The target was a bacterial HEPN domain-containing protein.

Target sequence: MSLEESERKELISYRLDEARETIADVQLLIDNDRLRAAVNRIYYGMFYSLLALGLAYQFETSKHQQLLGWFNKNFIHEGLIDPKFGKIINKASNRRTQGDYESYVEFNKEVILEMFVEMQEFISEIERCLNQE

Starting antibody Fv, with its heavy and light chains each numbered sequentially: VH: QVQLVQSGAEVKKPGASVKVSCKASGYNSFLQAYHWVRQAPGQGLEWMGRIALYYGNTKYAPRLQDRVTMTRDTSTSTVYMELSSLRSEDTAVYYCARSDGGGPGPGGYWGQGTTVTVSS VL: DVVMTQSPLSLPVTLGQPASISCKSSQSLLDSQGDNDLNWFQQRPGQSPRRLIYEASNRASGVPDRFSGSGSGTDFTLKISRVEAEDVGVYYCMQSLSTTKTFGQGTRLEIK

Structure prediction before any mutation:
Amino acid sequence: MSLEESERKELISYRLDEARETIADVQLLIDNDRLRAAVNRIYYGMFYSLLALGLAYQFETSKHQQLLGWFNKNFIHEGLIDPKFGKIINKASNRRTQGDYESYVEFNKEVILEMFVEMQEFISEIERCLNQE
Amino acid sequence: QVQLVQSGAEVKKPGASVKVSCKASGYNSFLQAYHWVRQAPGQGLEWMGRIALYYGNTKYAPRLQDRVTMTRDTSTSTVYMELSSLRSEDTAVYYCARSDGGGPGPGGYWGQGTTVTVSS
Amino acid sequence: DVVMTQSPLSLPVTLGQPASISCKSSQSLLDSQGDNDLNWFQQRPGQSPRRLIYEASNRASGVPDRFSGSGSGTDFTLKISRVEAEDVGVYYCMQSLSTTKTFGQGTRLEIK
Repeated sequence: MSLEESERKELISYRLDEARETIADVQLLIDNDRLRAAVNRIYYGMFYSLLALGLAYQFETSKHQQLLGWFNKNFIHEGLIDPKFGKIINKASNRRTQGDYESYVEFNKEVILEMFVEMQEFISEIERCLNQE
Repeated sequence: QVQLVQSGAEVKKPGASVKVSCKASGYNSFLQAYHWVRQAPGQGLEWMGRIALYYGNTKYAPRLQDRVTMTRDTSTSTVYMELSSLRSEDTAVYYCARSDGGGPGPGGYWGQGTTVTVSS
Repeated sequence: DVVMTQSPLSLPVTLGQPASISCKSSQSLLDSQGDNDLNWFQQRPGQSPRRLIYEASNRASGVPDRFSGSGSGTDFTLKISRVEAEDVGVYYCMQSLSTTKTFGQGTRLEIK
């Protein structure tokens, strides 16, 4: 394994750790009825896991829509990952945007708990795909 | 090092079937699409289809979809292409190719090719 | 299916001179991300193909700077700034916009 590959594996691990940390953050936010903040962290947790996937494929971007487009084009459209995961992150992205710009939007706790389950499924699937045992 | 190693040459009669294997090794081989591309003598490249190694789902070229079947064995990281009802025009070199981060489709990693000859 | 048409089909070139190959698609290859999903492959005599260019203009790893791709929508060009002996072979464009990939007919590059 080259030095460059070793460094990339470390960065991948770092991004997956960020994704896992957001799971704990979301649980804490939901427990404290911080539902708007929970929706934000649900999206970012999945986004961090996609940054890890991008690193494994040497694709890097700071732009959300570029990363989501890359994921959809290379994995969802090509059938490499179950298309439900494209729907999950797109839903979370849309809800985050609504929460950021529409202060009157009410967040239903039952919906957010469902999104939290979907988040954990998403991150787990990305981790399993990157862990090539 | 990503490597794709294909099974050996085959000689078949018209009406028979052929099954070509492609064993993958190397980084990220498991979460990849594997494409089959054939090339008749003196002719260009023809995309036949692809299979995702992990999920096993397939997409076939419309012209071949009634005769081609792609399968895989995840435990050996091997993908297979089977072409049935062989005709003389199916005589070709059959390549497997792996996708990479440069977009959908066959990428930079190709097998050595498998020659299939269909003759009476 | 997206039809890919290459010209010329045969391209004799003097060593050290530039070469240019055209590829036209029956429909735009511009995707929703603003990328053109057009690839170029090289096949040297007796070898498997290898990818030279992806997304119309990005060189694949290990491809020399003398290879460049350009174009958008339906019209694309592969250029070799100075042809070398090792560049002999057949060049193919391929669209990857559709889930059904299609290649051009190929352009045979030969040294005069």

All structures and changes in binding described here came from prediction, not measurement.

## Candidate 1: light 33

Light Gln33 to Asn was predicted to be advantageous. The glutamine, in CDR-L1, had simply rested against target Gly69. Asparagine kept that contact and added a hydrogen bond to the glycine's backbone, probably because the shorter side chain placed its amide more suitably. This candidate replaced the starting design as the reference, the best design so far.

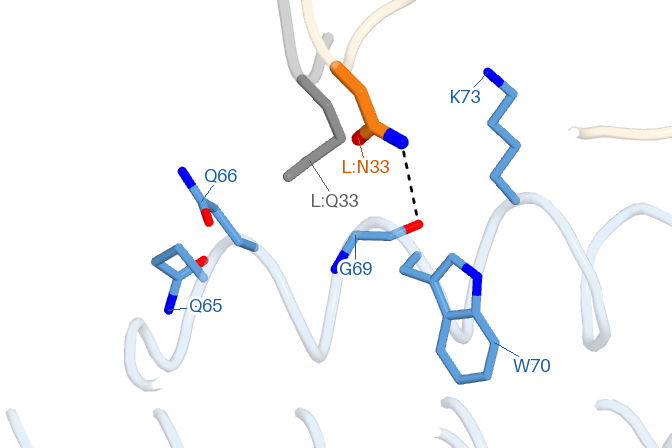
Light Gln33 (gray) to Asn (orange), with target Gly69, Trp70 and Lys73 in blue. Dashes in these pictures mark polar contacts in a single prediction; the description keeps to bonds found in a majority of the models.

## Candidate 2: heavy 30 and 54

Heavy Phe30 to Ser with heavy Tyr54 to Thr ranked lower and was dropped. In CDR-H1, serine preserved the phenylalanine's contact with target Gln132 and added a hydrogen bond. In CDR-H2, the tyrosine had lain against target Arg128 and Cys129, whereas threonine only grazed Arg128 and Gln132. Lost ring packing was a plausible cause, although the two mutations were not separated.

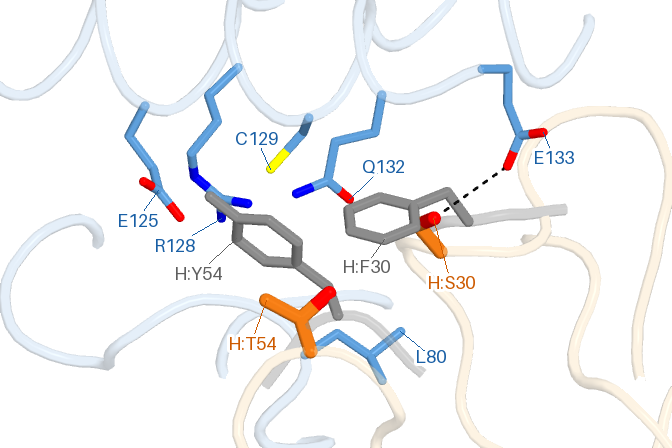
Heavy Phe30 to Ser and Tyr54 to Thr, near target Arg128, Cys129 and Gln132.

## Candidate 3: heavy 54

With heavy Tyr54 to Gln, the antibody was predicted to bind worse. Packing against target Arg128 and Cys129 gave way to faint contact with Leu80 and Arg128, and a new contact between heavy Asn28 and target Tyr57 did not compensate. Like the threonine result, this suggested that the site favored a broad aromatic ring. The tyrosine stayed.

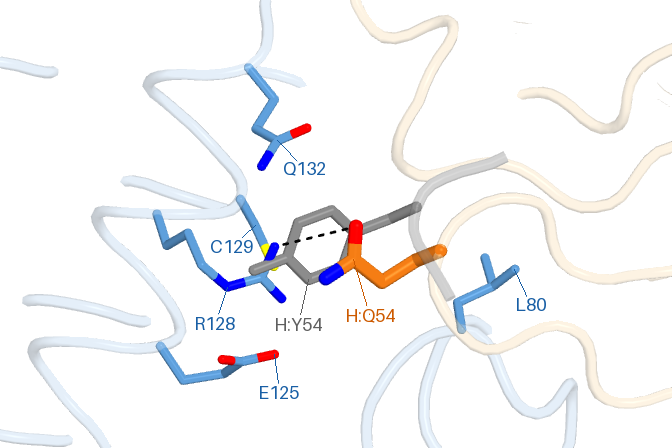
Heavy Tyr54 to Gln, with target Leu80, Arg128 and Cys129.

## Candidate 4: heavy 28

Heavy Asn28 to Asp was predicted to be tolerated, ranking about level with the reference. Asparagine had touched target Ala56 and hydrogen-bonded to its backbone. Aspartate, whose charged side chain cannot donate a hydrogen bond, instead bonded through its own backbone to target Gln132, and heavy Tyr27 also left Ala56. The gain and losses may have balanced, and the reference was unchanged.

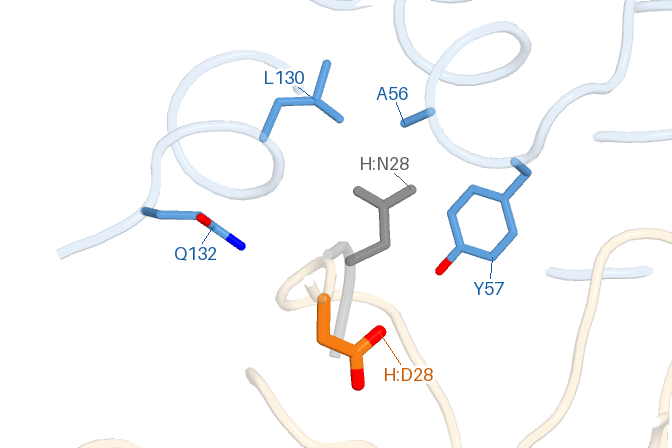
Heavy Asn28 to Asp, beside target Ala56, Tyr57 and Gln132.

## Candidate 5: heavy 104

For heavy Pro104 to Ala, the predicted effect was strongly negative. This CDR-H3 proline had packed against both Lys73 and Glu78 of the target, but alanine reached only Glu78. The smaller side chain probably could not span the pair, and removing the ring may also have loosened the loop. Proline was retained.

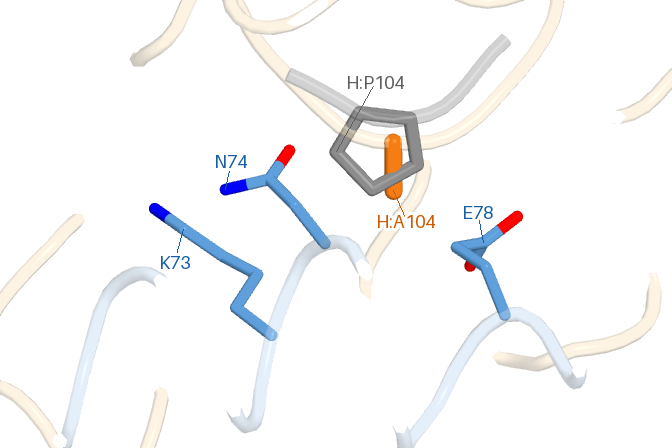
Heavy Pro104 to Ala, with target Lys73, Asn74 and Glu78.

## Candidate 6: heavy 30 and light 31

Combining heavy Phe30 to Asn with light Asp31 to Gln was predicted to be very damaging, and neither was kept. In the reference, the phenylalanine contacted target Gln132 and the aspartate formed a salt bridge with target Lys73. The candidate could not be placed reliably on the target, so its contacts were unknown. Removing a negative charge beside the lysine may have mattered, but neither mutation could be blamed individually.

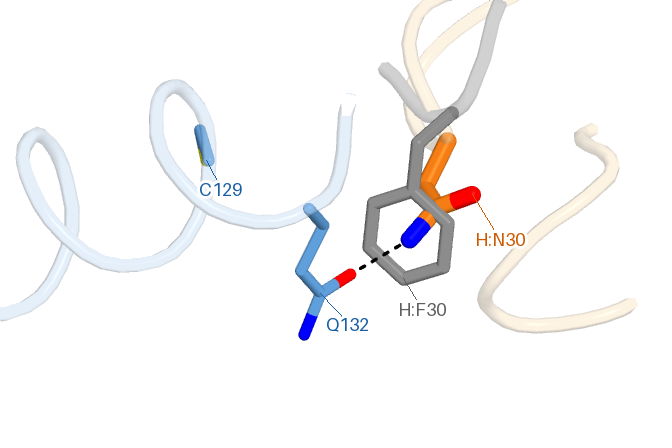
Heavy Phe30 to Asn, with target Cys129 and Gln132.

## Candidate 7: light 33

Light Asn33 to Ser ranked far lower. Serine hardly reached target Gly69, giving up both the packing and the hydrogen bond to its backbone. Contacts appeared elsewhere, from heavy Tyr27 to target Glu5 and from heavy Leu31 to target Tyr57, without rescuing the candidate. Asparagine remained, apparently having a reach that suited this site better than longer glutamine or shorter serine.

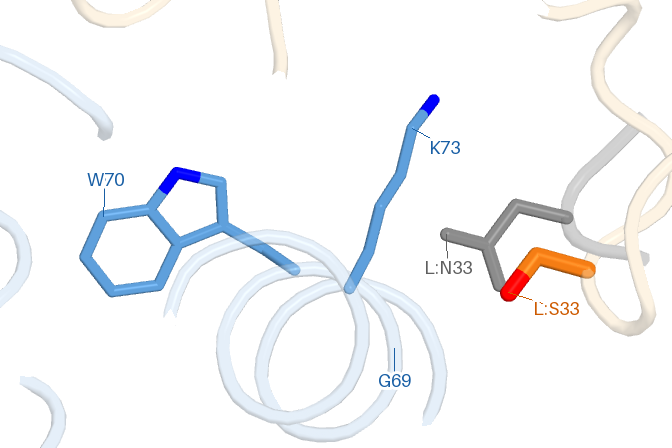
Light Asn33 to Ser, beside target Gly69, Trp70 and Lys73.

## Candidate 8: heavy 103

The candidate carrying heavy Gly103 to Ala was expected to be a stronger binder and became the reference. Both residues made only marginal contact with target Asn74, and heavy Tyr27 lost its packing against target Ala56, so the contacts did not explain the gain. Alanine allows fewer backbone conformations than glycine and might have steadied CDR-H3.

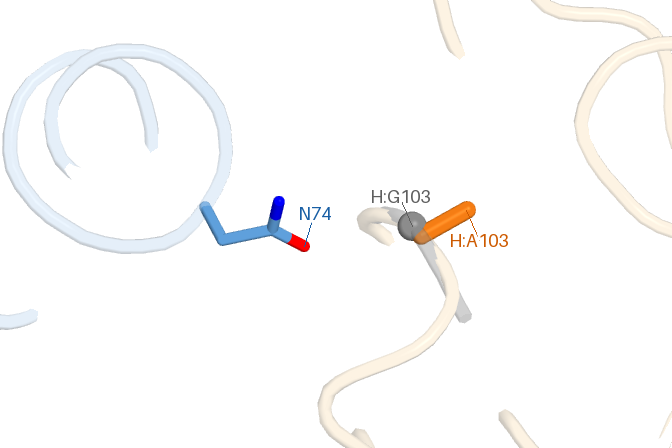
Heavy Gly103 to Ala, near target Asn74.

## Candidate 9: heavy 104 and light 101

Heavy Pro104 to Leu together with light Lys101 to Tyr left predicted binding about the same, and the reference stood. Unlike alanine, leucine preserved the proline's contacts with target Lys73 and Glu78, suggesting that bulk mattered more than the ring itself.

In CDR-L3, tyrosine only brushed target Glu78, where lysine had formed a salt bridge. Heavy Arg50 gained a bridge to that glutamate, possibly compensating. CDR-H1 contacts shifted too: heavy Leu31 and Gln32 lost interactions with target Tyr57, while Leu31 replaced heavy Ala33 against target Leu80.

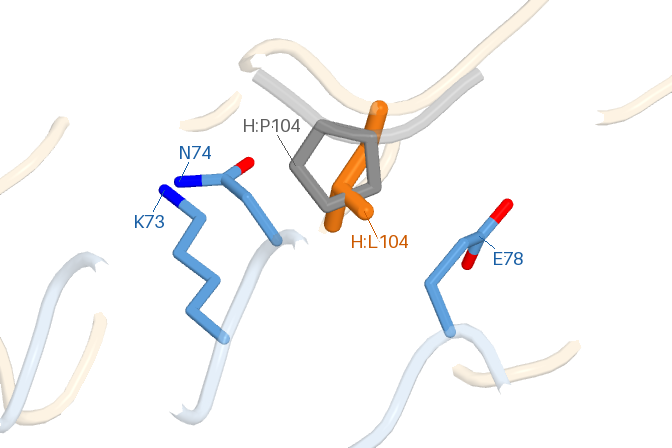
Heavy Pro104 to Leu, with target Lys73, Asn74 and Glu78.

## Candidate 10: heavy 33

The predicted effect of heavy Ala33 to Gly was roughly neutral. Removing the methyl group nearly abolished this residue's contact with target Leu80, which suggested that the contact contributed little, perhaps because other heavy-chain residues also covered that leucine. The mutation was not carried forward.

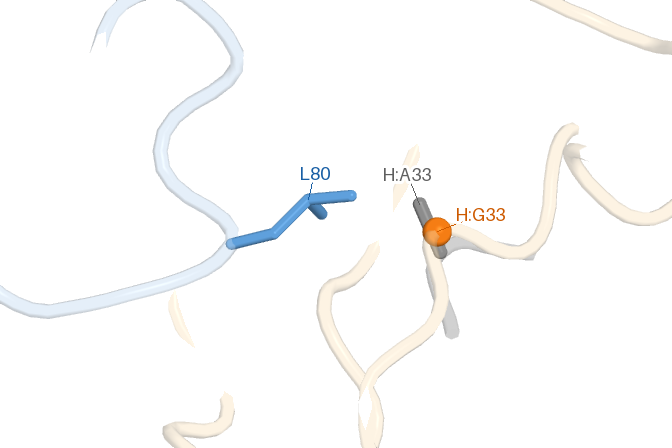
Heavy Ala33 to Gly, beside target Leu80.

## Candidate 11: heavy 32 and 55

With heavy Gln32 to Asn and heavy Tyr55 to Arg, the antibody was predicted to bind better, and both entered the reference. Asparagine still lay against target Tyr57 but lacked the glutamine's hydrogen bond. Arginine kept the tyrosine's packing against target Leu80 and Ile81, as its long aliphatic stem would allow. It gave up the interactions with target Asp82 and Glu125 and hydrogen-bonded to the Gly79 backbone.

Nearby, heavy Tyr54 switched its hydrogen bond from target Arg128 to Glu125, while heavy Tyr27 and Asn28 gained interactions with target Ala56. The benefit may have come from this wider rearrangement and could not be assigned to either mutation.

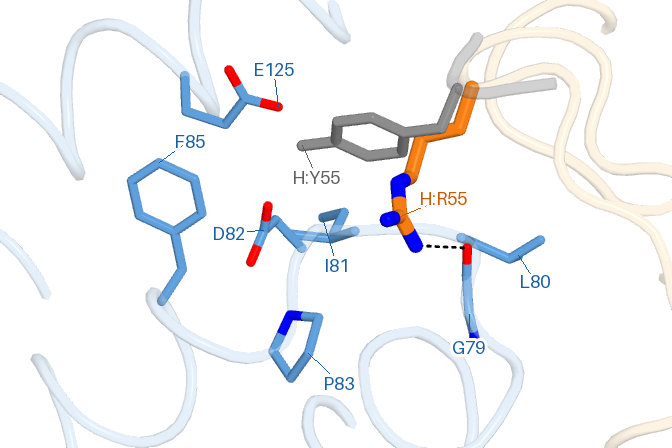
Heavy Tyr55 to Arg, with target Gly79, Leu80, Ile81, Asp82 and Glu125.

## Candidate 12: heavy 103 and light 55

Pairing heavy Ala103 to His with light Glu55 to Leu had a negative predicted effect, so both were discarded. Histidine, like alanine, scarcely met target Asn74. In CDR-L2, neutral leucine could not maintain the glutamate's salt bridge with target Lys73. Heavy Asn32 also left target Tyr57, and a backbone hydrogen bond from heavy Gly101 to target Trp70 gave way to one from heavy Gly102 to Asn74. The missing charge was a likely contributor, though it was not tested alone.

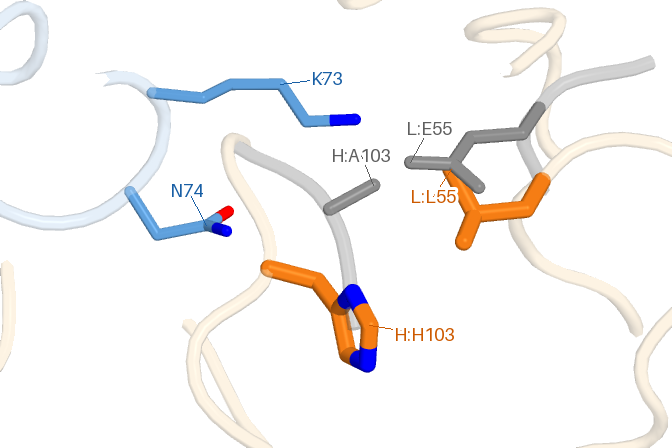
Heavy Ala103 to His and light Glu55 to Leu, near target Lys73 and Asn74.

## Candidate 13: heavy 32

Heavy Asn32 to Trp was expected to give a weaker binder and was not adopted. Tryptophan contacted target Tyr57 as asparagine had, while heavy Leu31 gained packing against Tyr57 and heavy Pro104 against target Asn74. These contacts did not account for the decline, although the large indole may have fitted less comfortably than an amide.

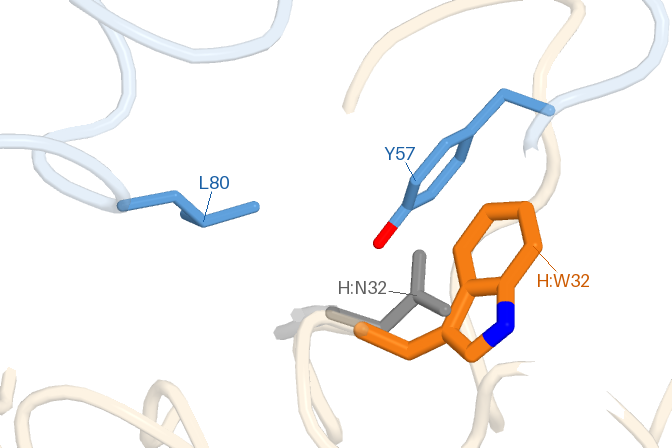
Heavy Asn32 to Trp, with target Tyr57 and Leu80.

## Candidate 14: heavy 52

Heavy Ala52 to Met was predicted to be severely damaging, leaving the reference in place. Both side chains met target Leu80. Heavy Leu31 exchanged target Ile81 for Tyr57, heavy Tyr27 left target Ala56, and heavy Tyr54 lost its hydrogen bond to target Glu125. Such scattered losses suggested that methionine was too large and displaced the surrounding loops.

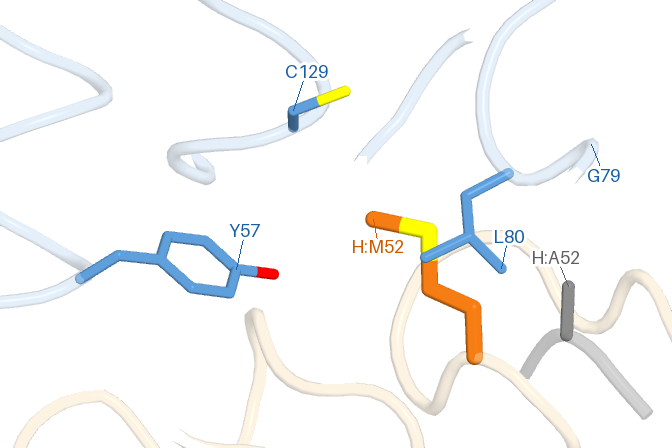
Heavy Ala52 to Met, with target Tyr57, Gly79, Leu80 and Cys129.

## The resulting design

Candidate 11 was the best overall, ranking far higher than the start with a confidently predicted interface. It carried light Gln33 to Asn and heavy Gln32 to Asn, Tyr55 to Arg and Gly103 to Ala.

Final sequence: VH: QVQLVQSGAEVKKPGASVKVSCKASGYNSFLNAYHWVRQAPGQGLEWMGRIALYRGNTKYAPRLQDRVTMTRDTSTSTVYMELSSLRSEDTAVYYCARSDGGAPGPGGYWGQGTTVTVSS VL: DVVMTQSPLSLPVTLGQPASISCKSSQSLLDSNGDNDLNWFQQRPGQSPRRLIYEASNRASGVPDRFSGSGSGTDFTLKISRVEAEDVGVYYCMQSLSTTKTFGQGTRLEIK

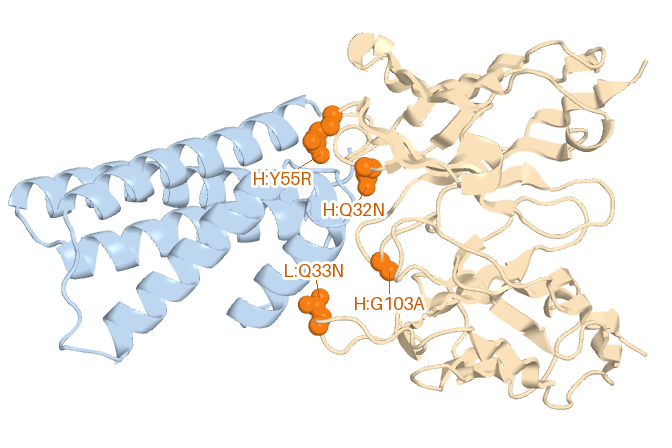
The final complex, with the target pale blue, the antibody pale orange and the mutated side chains as orange spheres.

## What the predictions favored

On the light chain, the predictions favored acidic residues at 31, 35, 37 and 55 around target Lys73, and asparagine at 33 to reach the target's Gly69 backbone. Target Glu78 paired with a positive side chain, either light Lys101 or heavy Arg50.

On the heavy chain, they favored hydrophobic cover for target Phe75, Leu80, Ile81 and Cys129, supplied by Leu31, a small residue at 52 and an aromatic ring at 54. Arg55 was favored in combination with Asn32, as were alanine at 103 and enough bulk at 104 to span target Lys73 and Glu78.

They argued against bulky replacements at heavy 32 or 52, shrinking heavy 104, serine at light 33 and removing the ring at heavy 54. Neutralizing the acids around target Lys73 also looked unfavorable, although that evidence came only from paired mutations.